Side-chain changes in a nanobody designed against a cupin domain protein

A binder that covers a carboxylate displaces the water around it, and that cost has to be offset by hydrogen bonds, ion pairs or close packing. This was the problem posed by the site chosen on an (S)-ureidoglycine aminohydrolase cupin domain-containing protein from Actinomycetota, where aspartates and glutamates lay among small nonpolar and aromatic side chains. All structures and binding effects described here were predicted from computer-built interfaces, and none was measured.

Target sequence: MRAFSVRDAVLEADELDPAQIVSGTPAVSVLELGEGRGIWEITPGVVTDVEHDEIFVVLSGRATIEVEGGPAIEVGPGDVCLLDAGARTTWTVHETLRKVYQAH

Starting nanobody (VHH) sequence: QVQLVESGGGVVQAGGSLRLSCAASGSLSSNHIWAWYRQAPGNVRRLVAAIKSFDGSTNYEDSVRGRFTISRDNAENTVSLQMNSLKPEDTAIYYCNVVWYKHPGSNGRESWGQGTQVTVSS

Here is the predicted structure of the unmutated complex.
């Protein structure tokens, strides 16, 4: 058994493909915790992504996530989100968002 | 960068079969997603089939389910699309696509092939 502070974890910058940036200067950081688990953070901006199967819980921040062909949903602290592999998304990050996740 | 090379397109009569193949150059993570898309004249590019490299699970557009089979070969970094019982409405440019990740949880990186024409005559 090991415990980690999501809020206080020190994350490392992760590469974000410039082609994924729609607007702003968003930056991604991550701390991998093994077995597809980790802590992830993104600063304000608009980005696109193609998702894995993933469950995540938002610790802090706020974003709107739009799935191509589906709804746009606002997410914030305490929300649990499920992403399906292959989903094409657009994230509008309003406030720096930090999440804990399990991805496959 | 990952580059994709498609092959196997051509002209075939309705009811016939074709097999498309696509090979990736460069390294893919152990966890990547292959897909085939198609684009008919005047239409947007649409998903036909996808397969996850990790567990081989698949997803198909409704109109091709039961007729098309996507498969991958992780050792050769290839994906294939077996297309059976072809219909004129399957006529399109078919594009190979792969989404790959530097690590689980990272943003997806995407590569596209140049496209291969499939023409189904009646």
């Amino acid at each position: 058994m090991r415990a980690f502070s999501v809020r206080d974890a020190v994350l490392e910058a992760d590469e974000l493909d410039p082609a994924q940036i729609v607007s702003g200067t968003p930056a991604v950081s991550v701390l991998e915790l093994g077995e597809g688990r980790g802590i992830w953070e993104i600063t304000p901006g608009v980005v696109t992504d193609v998702e894995h199967d993933e469950i995540f819980v938002v610790l802090s921040g706020r974003a709107t996530i739009e799935v191509e062909g589906g709804p746009a949903i606002e997410v914030g602290p305490g929300d649990v989100c499920l992403l399906d592999a292959g989903a094409r998304t657009t994230w509008t990050v309003h406030e720096t968002l930090r999440k804990v996740y399990q991805a496959h | 960068q990952v580059q994709l090379v498609e092959s196997g397109g051509g002209v075939v009569q309705a009811g016939g079969s074709l097999r498309l193949s696509c090979a990736a150059s460069g390294s893919l993570s152990s966890n990547h997603i292959w897909a085939w898309y198609r684009q008919a004249p005047g239409n947007v590019r649409r998903l036909v089939a996808a397969i996850k490299s990790f567990d081989g699970s698949t997803n198909y557009e409704d109109s091709v389910r039961g007729r098309f089979t996507i498969s991958r070969d992780n050792a050769e970094n290839t994906v294939s699309l077996q297309m059976n019982s072809l219909k004129p409405e399957d006529t399109a440019i078919y594009y190979c696509n792969v989404v790959w990740y530097k690590h689980p949880g990272s943003n997806g990186r995407e590569s596209w092939g140049q496209g291969t024409q499939v023409t189904v005559s009646s």

Residues were numbered sequentially along each chain, without an antibody numbering scheme. The starting nanobody met the target mainly through CDR3. Elsewhere, its Asn31 and Ile33 in CDR1 lay at the edge of the contact, its CDR2 Lys52 formed a salt bridge with target Asp53, and its framework Tyr37 hydrogen-bonded to target Arg88. Every change was made in the nanobody, and each trial was compared with its parent, the best design up to that point.

Trial 1. Arg109Phe replaced a CDR3 arginine that formed salt bridges with target Glu15 and Asp17. The change was predicted to boost binding, and the variant became the parent. The phenyl ring rested against the same acidic residues, while binder Lys102 and His103 gained packing contacts with target Glu15 and Asp14, respectively. Ion pairs on an exposed loop often return little once the loss of water is paid for, so a ring covering the carbon portions of these side chains may have been the better fit.

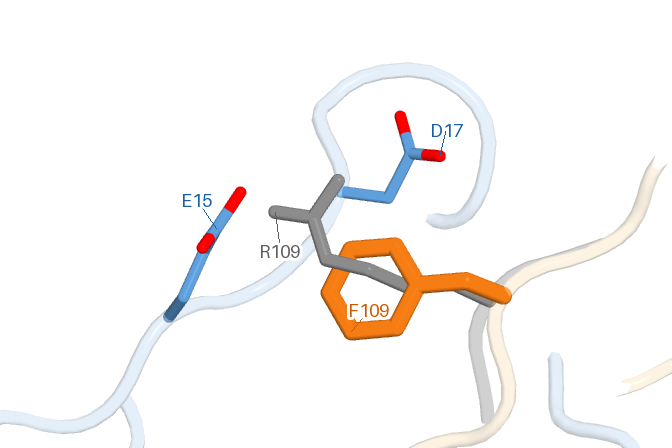
Arg109Phe beside target Glu15 and Asp17, with the old side chain in gray, the new one in orange and target residues in blue. Only one of the repeated predictions is pictured each time, with dashes for its possible hydrogen bonds; the text follows the consensus of the predictions, so the two can differ.

Trial 2. Gly105Leu and Glu110Thr were made together in CDR3. The backbone of Gly105 had hydrogen-bonded to target His52, and Glu110 had formed a salt bridge with target Arg88. The pair was predicted to diminish binding sharply and was discarded. No reliable binding arrangement emerged. Added bulk at 105 or loss of the charge at 110 could have been responsible, and this trial could not separate them.

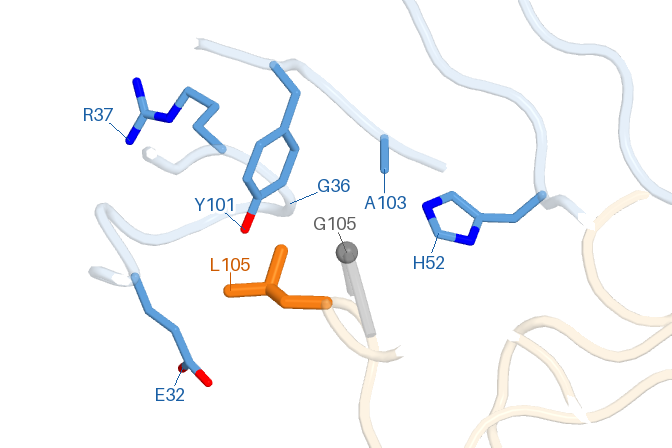
Gly105Leu with target residues including Glu32, Gly36, His52 and Tyr101.

Trial 3. Gly108Pro altered a CDR3 residue whose backbone hydrogen-bonded to target Gln20 and Asp49. Predicted binding was greatly diminished, and the parent was retained. The variant could not be placed on the target with confidence. Glycine lets a backbone approach closely and adopt angles that other residues disfavor, and the loop probably needed that freedom here. Proline also lacks the amide hydrogen that a backbone can donate.

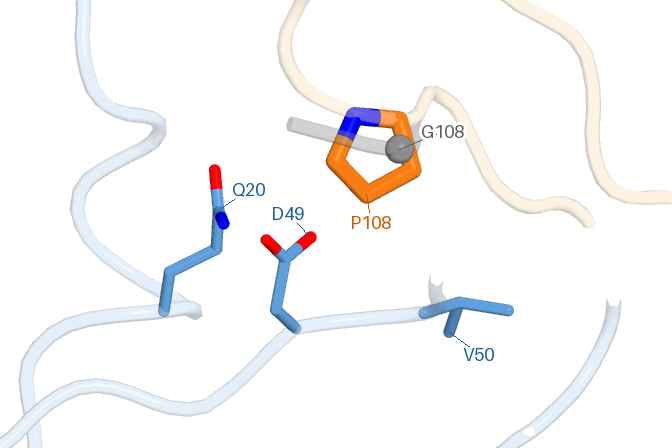
Gly108Pro with target Gln20, Asp49 and Val50.

Trial 4. Glu110Gly removed the CDR3 side chain that paired with target Arg88. This single change was predicted to diminish binding severely and was not kept. The position of the nanobody became uncertain. A carboxylate complements the arginine guanidinium in both charge and hydrogen bonding, so the salt bridge likely anchored this end of the loop, although the added flexibility of glycine may have contributed.

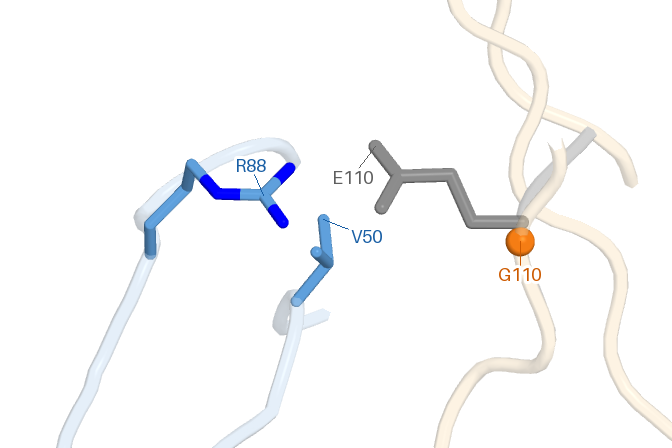
Glu110Gly with target Val50 and Arg88.

Trial 5. Asn31Met and Ile33Leu were introduced in CDR1, where Asn31 had hydrogen-bonded to the backbone of target His104 and Ile33 had leaned on target Ala85. Together they were predicted to boost binding, and both were carried forward. Met31 lay against target His52 and His104, whereas Leu33 only grazed Ala85 and Gly86. In CDR3, Asn107 gained a hydrogen bond to target Asp49, and Lys102 lost its packing against target Glu15. A flexible thioether side chain plausibly suited the histidine rings, but neither change was tested alone.

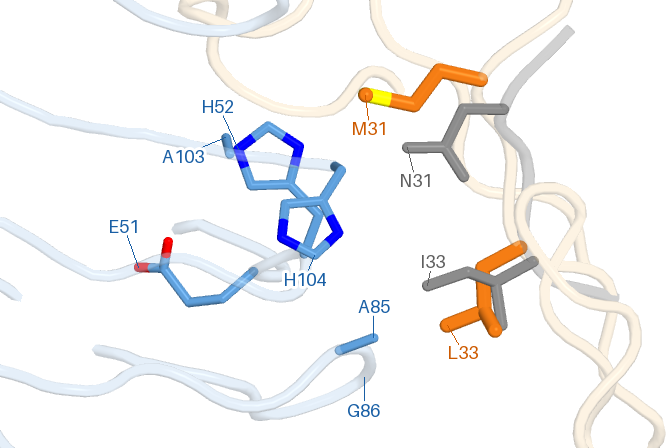
Asn31Met and Ile33Leu with target residues including His52, Ala85, Gly86 and His104.

Trial 6. Gly105Tyr was combined with Asn107Ile in CDR3. In the parent, Gly105 lightly contacted target Trp40 and Tyr101, while Asn107 touched target Leu16 and Asp49 and hydrogen-bonded to the latter. The combination was predicted to diminish binding greatly and was dropped. Modelling gave no dependable complex. As in trial 2, a large side chain at 105 may have lacked room, though an effect of the branched isoleucine could not be excluded.

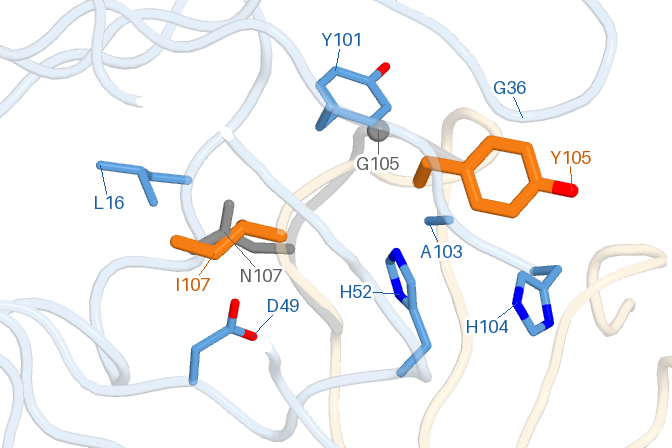
Asn107Ile and Gly105Tyr with target residues including Leu16, Asp49, His52 and Tyr101.

Trial 7. Ser106Asn and Glu110Gln changed a CDR3 serine that brushed target Asp14 and the glutamate paired with target Arg88. Predicted binding fell steeply, so the parent stood. The variant had no well-defined placement. Glutamine keeps roughly the shape of glutamate but not its charge, which made the result consistent with a need for an anion at 110. The share due to Asn106 was unknown.

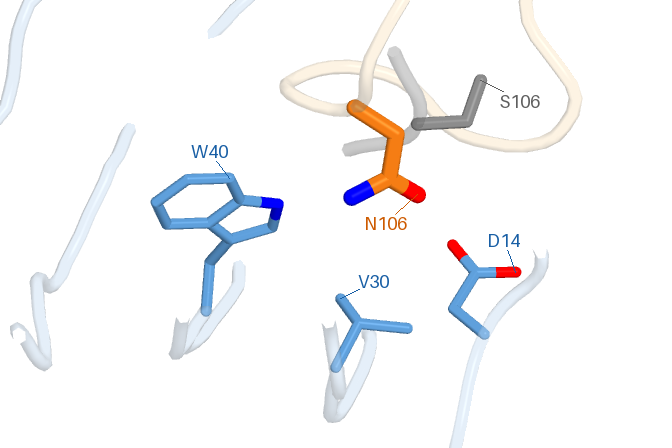
Ser106Asn with target Asp14, Val30 and Trp40.

Trial 8. Lys102Asn replaced a CDR3 lysine that formed a salt bridge with target Glu15. The change was predicted to leave binding essentially unaltered, and the parent was kept. Asn102 hydrogen-bonded to Glu15, while the contact of binder Phe54 with target His104 and the hydrogen bond of binder Asn107 to target Asp49 both disappeared. As in trial 1, a positive charge facing Glu15 appeared dispensable.

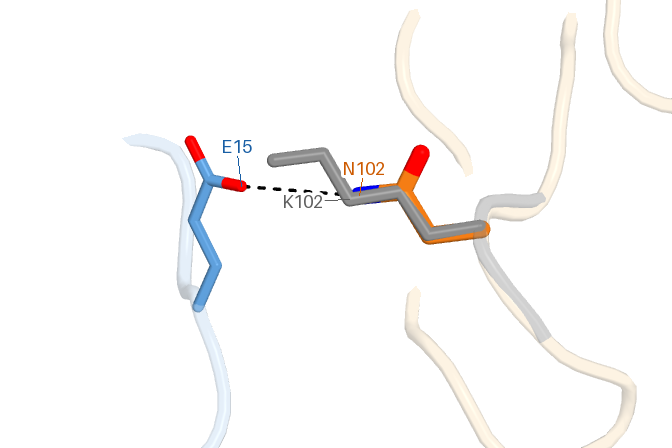
Lys102Asn with target Glu15.

Trial 9. Val99Leu and Gly108Ala each enlarged a CDR3 residue by one carbon. Val99 had sat against target Val50, and the Gly108 backbone had bonded to target Gln20 and Asp49. These small additions were predicted to diminish binding heavily, and neither was retained. No trustworthy arrangement was found. Alanine keeps its amide hydrogen, so any harm at 108 would point to crowding or backbone geometry, but Leu99 might equally have disturbed the fit against Val50.

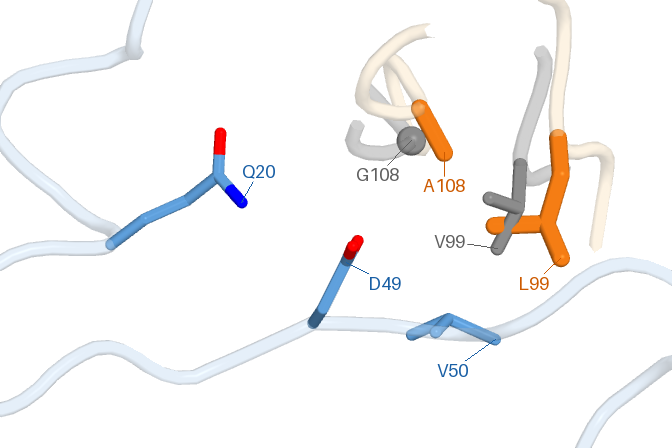
Gly108Ala and Val99Leu with target Gln20, Asp49 and Val50.

Trial 10. Leu33Gly removed a CDR1 side chain in slight contact with target Ala85 and Gly86, and Glu110Gln neutralized the CDR3 partner of target Arg88. The result was a large predicted loss of binding, and the variant was set aside. Its position on the target was unresolved. The missing charge at 110, shared with trials 2, 4 and 7, was the simplest explanation, although glycine could also have loosened CDR1.

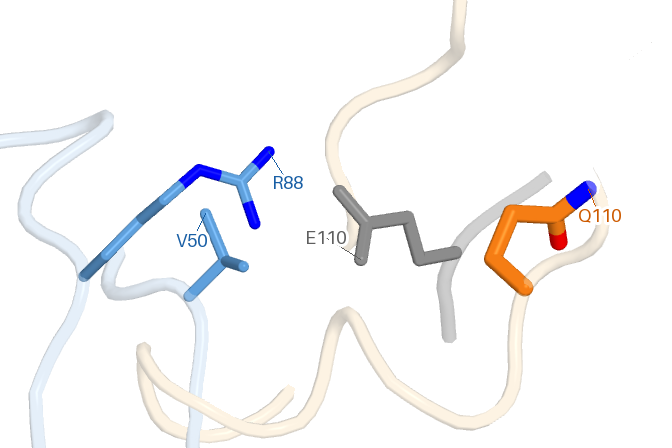
Glu110Gln with target Val50 and Arg88, shown with the variant laid onto the earlier design's pose.

Trial 11. His103Phe accompanied Gly105Leu in CDR3. His103 had hydrogen-bonded to target Asp14 and nestled against Asp14, Val30 and Glu32, and Gly105 had skimmed target Trp40 and Tyr101. The two changes were predicted to diminish binding drastically and were rejected. The complex could not be modelled with confidence. Phenylalanine cannot supply the imidazole hydrogen bond, but with position 105 also enlarged, the importance of that bond remained open.

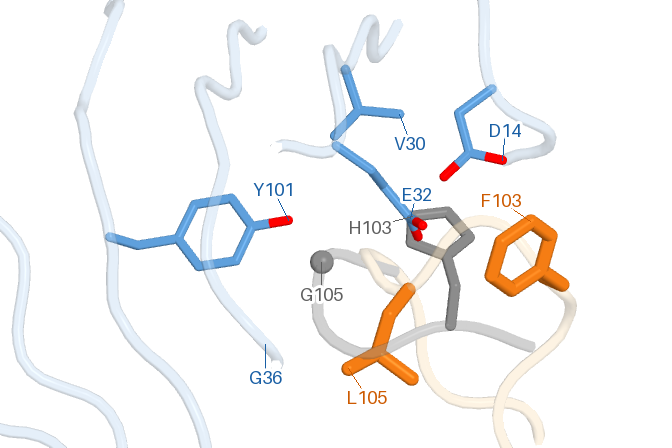
His103Phe and Gly105Leu with target residues including Asp14, Val30, Glu32 and Tyr101.

Trial 12. Phe54Tyr added a hydroxyl to a CDR2 ring that lay against target His104, and Gly105Val added a side chain in CDR3 near target Trp40 and Tyr101. This pair was predicted to diminish binding by a wide margin and was not adopted. Tyr54 still met His104 and hydrogen-bonded to target Asp53, and Val105 contacted target Val30, Trp40 and Tyr101. Binder Asn107 traded its contact with target Leu16 for packing and a hydrogen bond with Gln20. Binder His103 lost target Val30, and binder Lys52 lost target Ala85. The valine may have made its contacts by displacing the loop, though Tyr54 could have played a part.

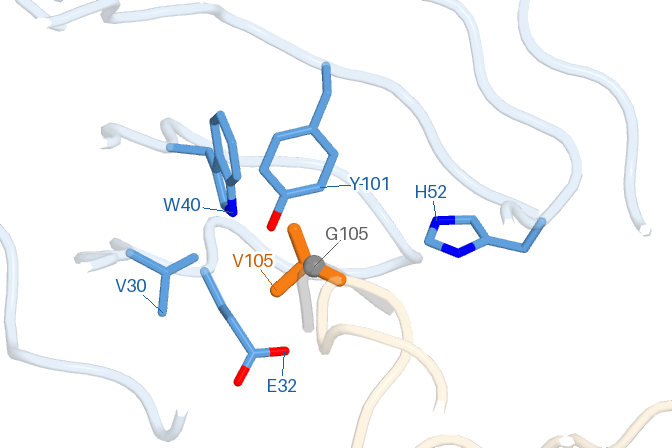
Gly105Val with target Val30, Glu32, Trp40, His52 and Tyr101.

Trial 13. Gly105Leu was made alone, at the CDR3 position bordering target Trp40 and Tyr101. It was predicted to diminish binding greatly, and glycine was kept. Again no credible placement was obtained. This change was therefore sufficient to account for the losses in trials 2 and 11. Together with the tyrosine and valine variants, it suggested that the light contacts of Gly105 reflected a tight turn with no usable cavity beside it.

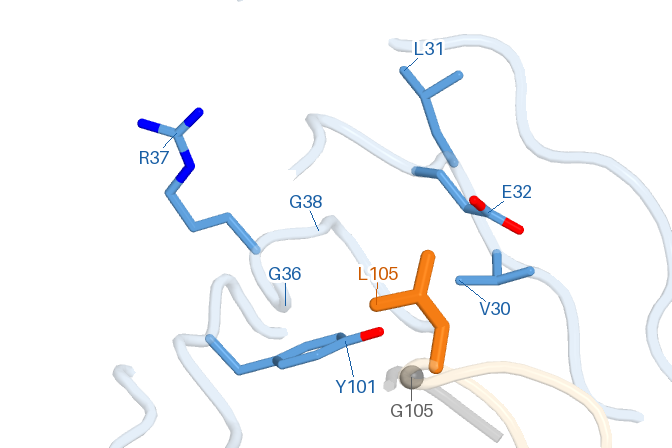
Gly105Leu with target residues including Val30, Glu32, Gly36 and Tyr101.

Trial 14. Phe54Leu in CDR2 was paired with Lys102Asn in CDR3, replacing the ring against target His104 and the lysine bridged to target Glu15. The pair was predicted to boost binding and gave the new parent. Leu54 made no persistent contact with the target, Asn102 only brushed Glu15, and binder Asn107 lost its hydrogen bond to target Asp49. Because Lys102Asn alone had been neutral on the same parent, the gain seemed to require Leu54, either by itself or together with Asn102. The contacts did not explain the improvement.

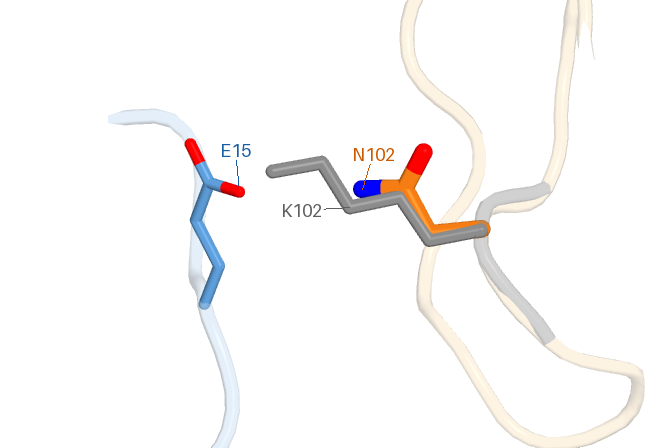
Lys102Asn with target Glu15.

Trial 15. Tyr101Val and Gly108Met were made in CDR3. Binder Tyr101 had hydrogen-bonded to the backbone of target Val50 and Glu51 and lain against His52, while the Gly108 backbone had engaged target Gln20 and Asp49. Binding was predicted to diminish sharply, and both changes were abandoned. The nanobody found no settled position. Valine offers neither the reach nor the hydroxyl of tyrosine, and methionine put a side chain where proline and alanine had already accompanied losses, so either could have been the cause.

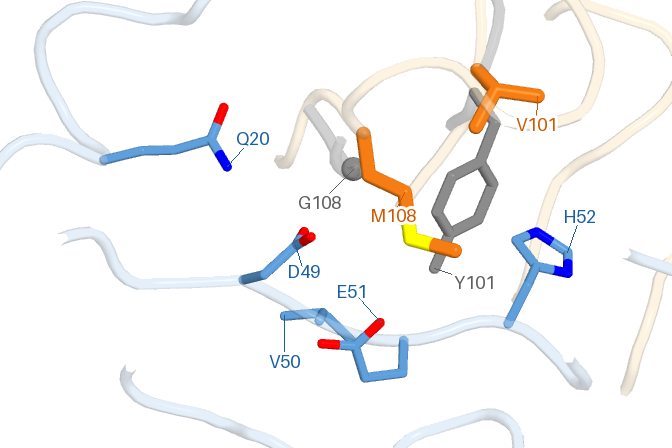
Gly108Met and Tyr101Val with target Gln20, Asp49, Val50, Glu51 and His52.

Trial 16. Asn107Met replaced a CDR3 residue resting against target Asp49. Predicted binding was about the same, and the parent was retained. Met107 reached target Leu16, Gln20 and Val47 as well as Asp49. The position evidently had room for a longer, unbranched side chain, but the added packing may have been offset by covering polar groups and restraining a flexible chain.

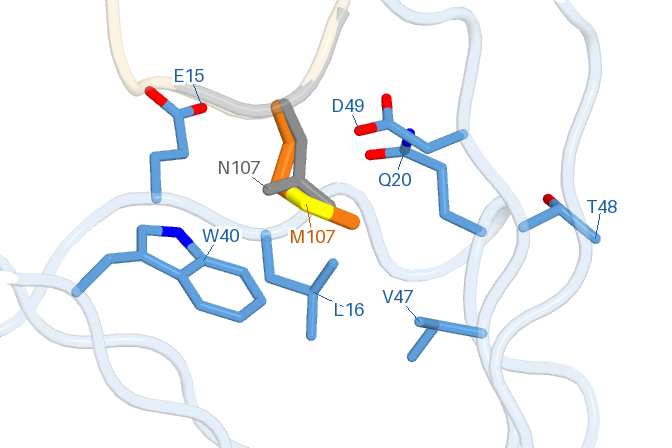
Asn107Met with target residues including Leu16, Gln20, Val47 and Asp49.

The best design overall came from trial 14 and carried Asn31Met, Ile33Leu, Phe54Leu, Lys102Asn and Arg109Phe. Its interface was modelled with confidence, and it was predicted to bind far better than the starting nanobody.

Final nanobody sequence: QVQLVESGGGVVQAGGSLRLSCAASGSLSSMHLWAWYRQAPGNVRRLVAAIKSLDGSTNYEDSVRGRFTISRDNAENTVSLQMNSLKPEDTAIYYCNVVWYNHPGSNGFESWGQGTQVTVSS

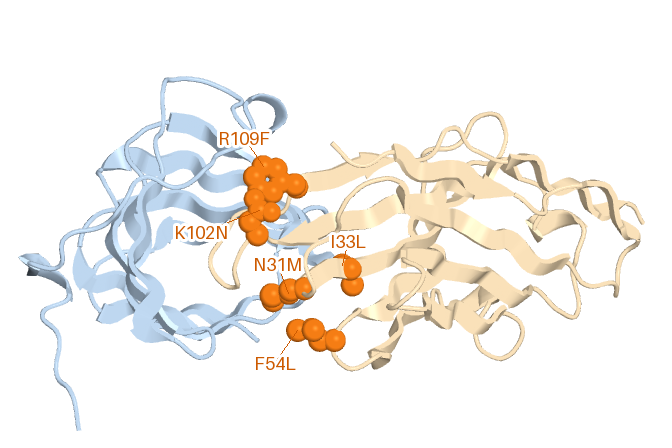
The final complex, with the target in pale blue, the binder in pale orange and the side chains that differ from the start as orange spheres.

The predictions favored a binder whose CDR3 kept glycine at 105, near target Trp40 and Tyr101, glycine at 108, for backbone bonds to target Gln20 and Asp49, and a carboxylate at 110, facing target Arg88. Each of these positions suffered a large predicted loss from a single change. The final interface also used binder Tyr101 against target Val50, Glu51 and His52, binder His103 at target Asp14, and binder Val99 against target Val50, although these were changed only in pairs. Binder Tyr37, Lys52 and Pro104 contributed contacts but were never varied.

Gains came with uncharged side chains: phenylalanine at 109 over target Glu15 and Asp17, methionine at 31 against target His52 and His104 together with leucine at 33, and leucine at 54 together with asparagine at 102. Position 107 accepted asparagine or methionine about equally. The predictions argued against adding side chains at the two glycines, neutralizing Glu110, or assuming that the acidic loop around target Glu15 needed a cationic partner.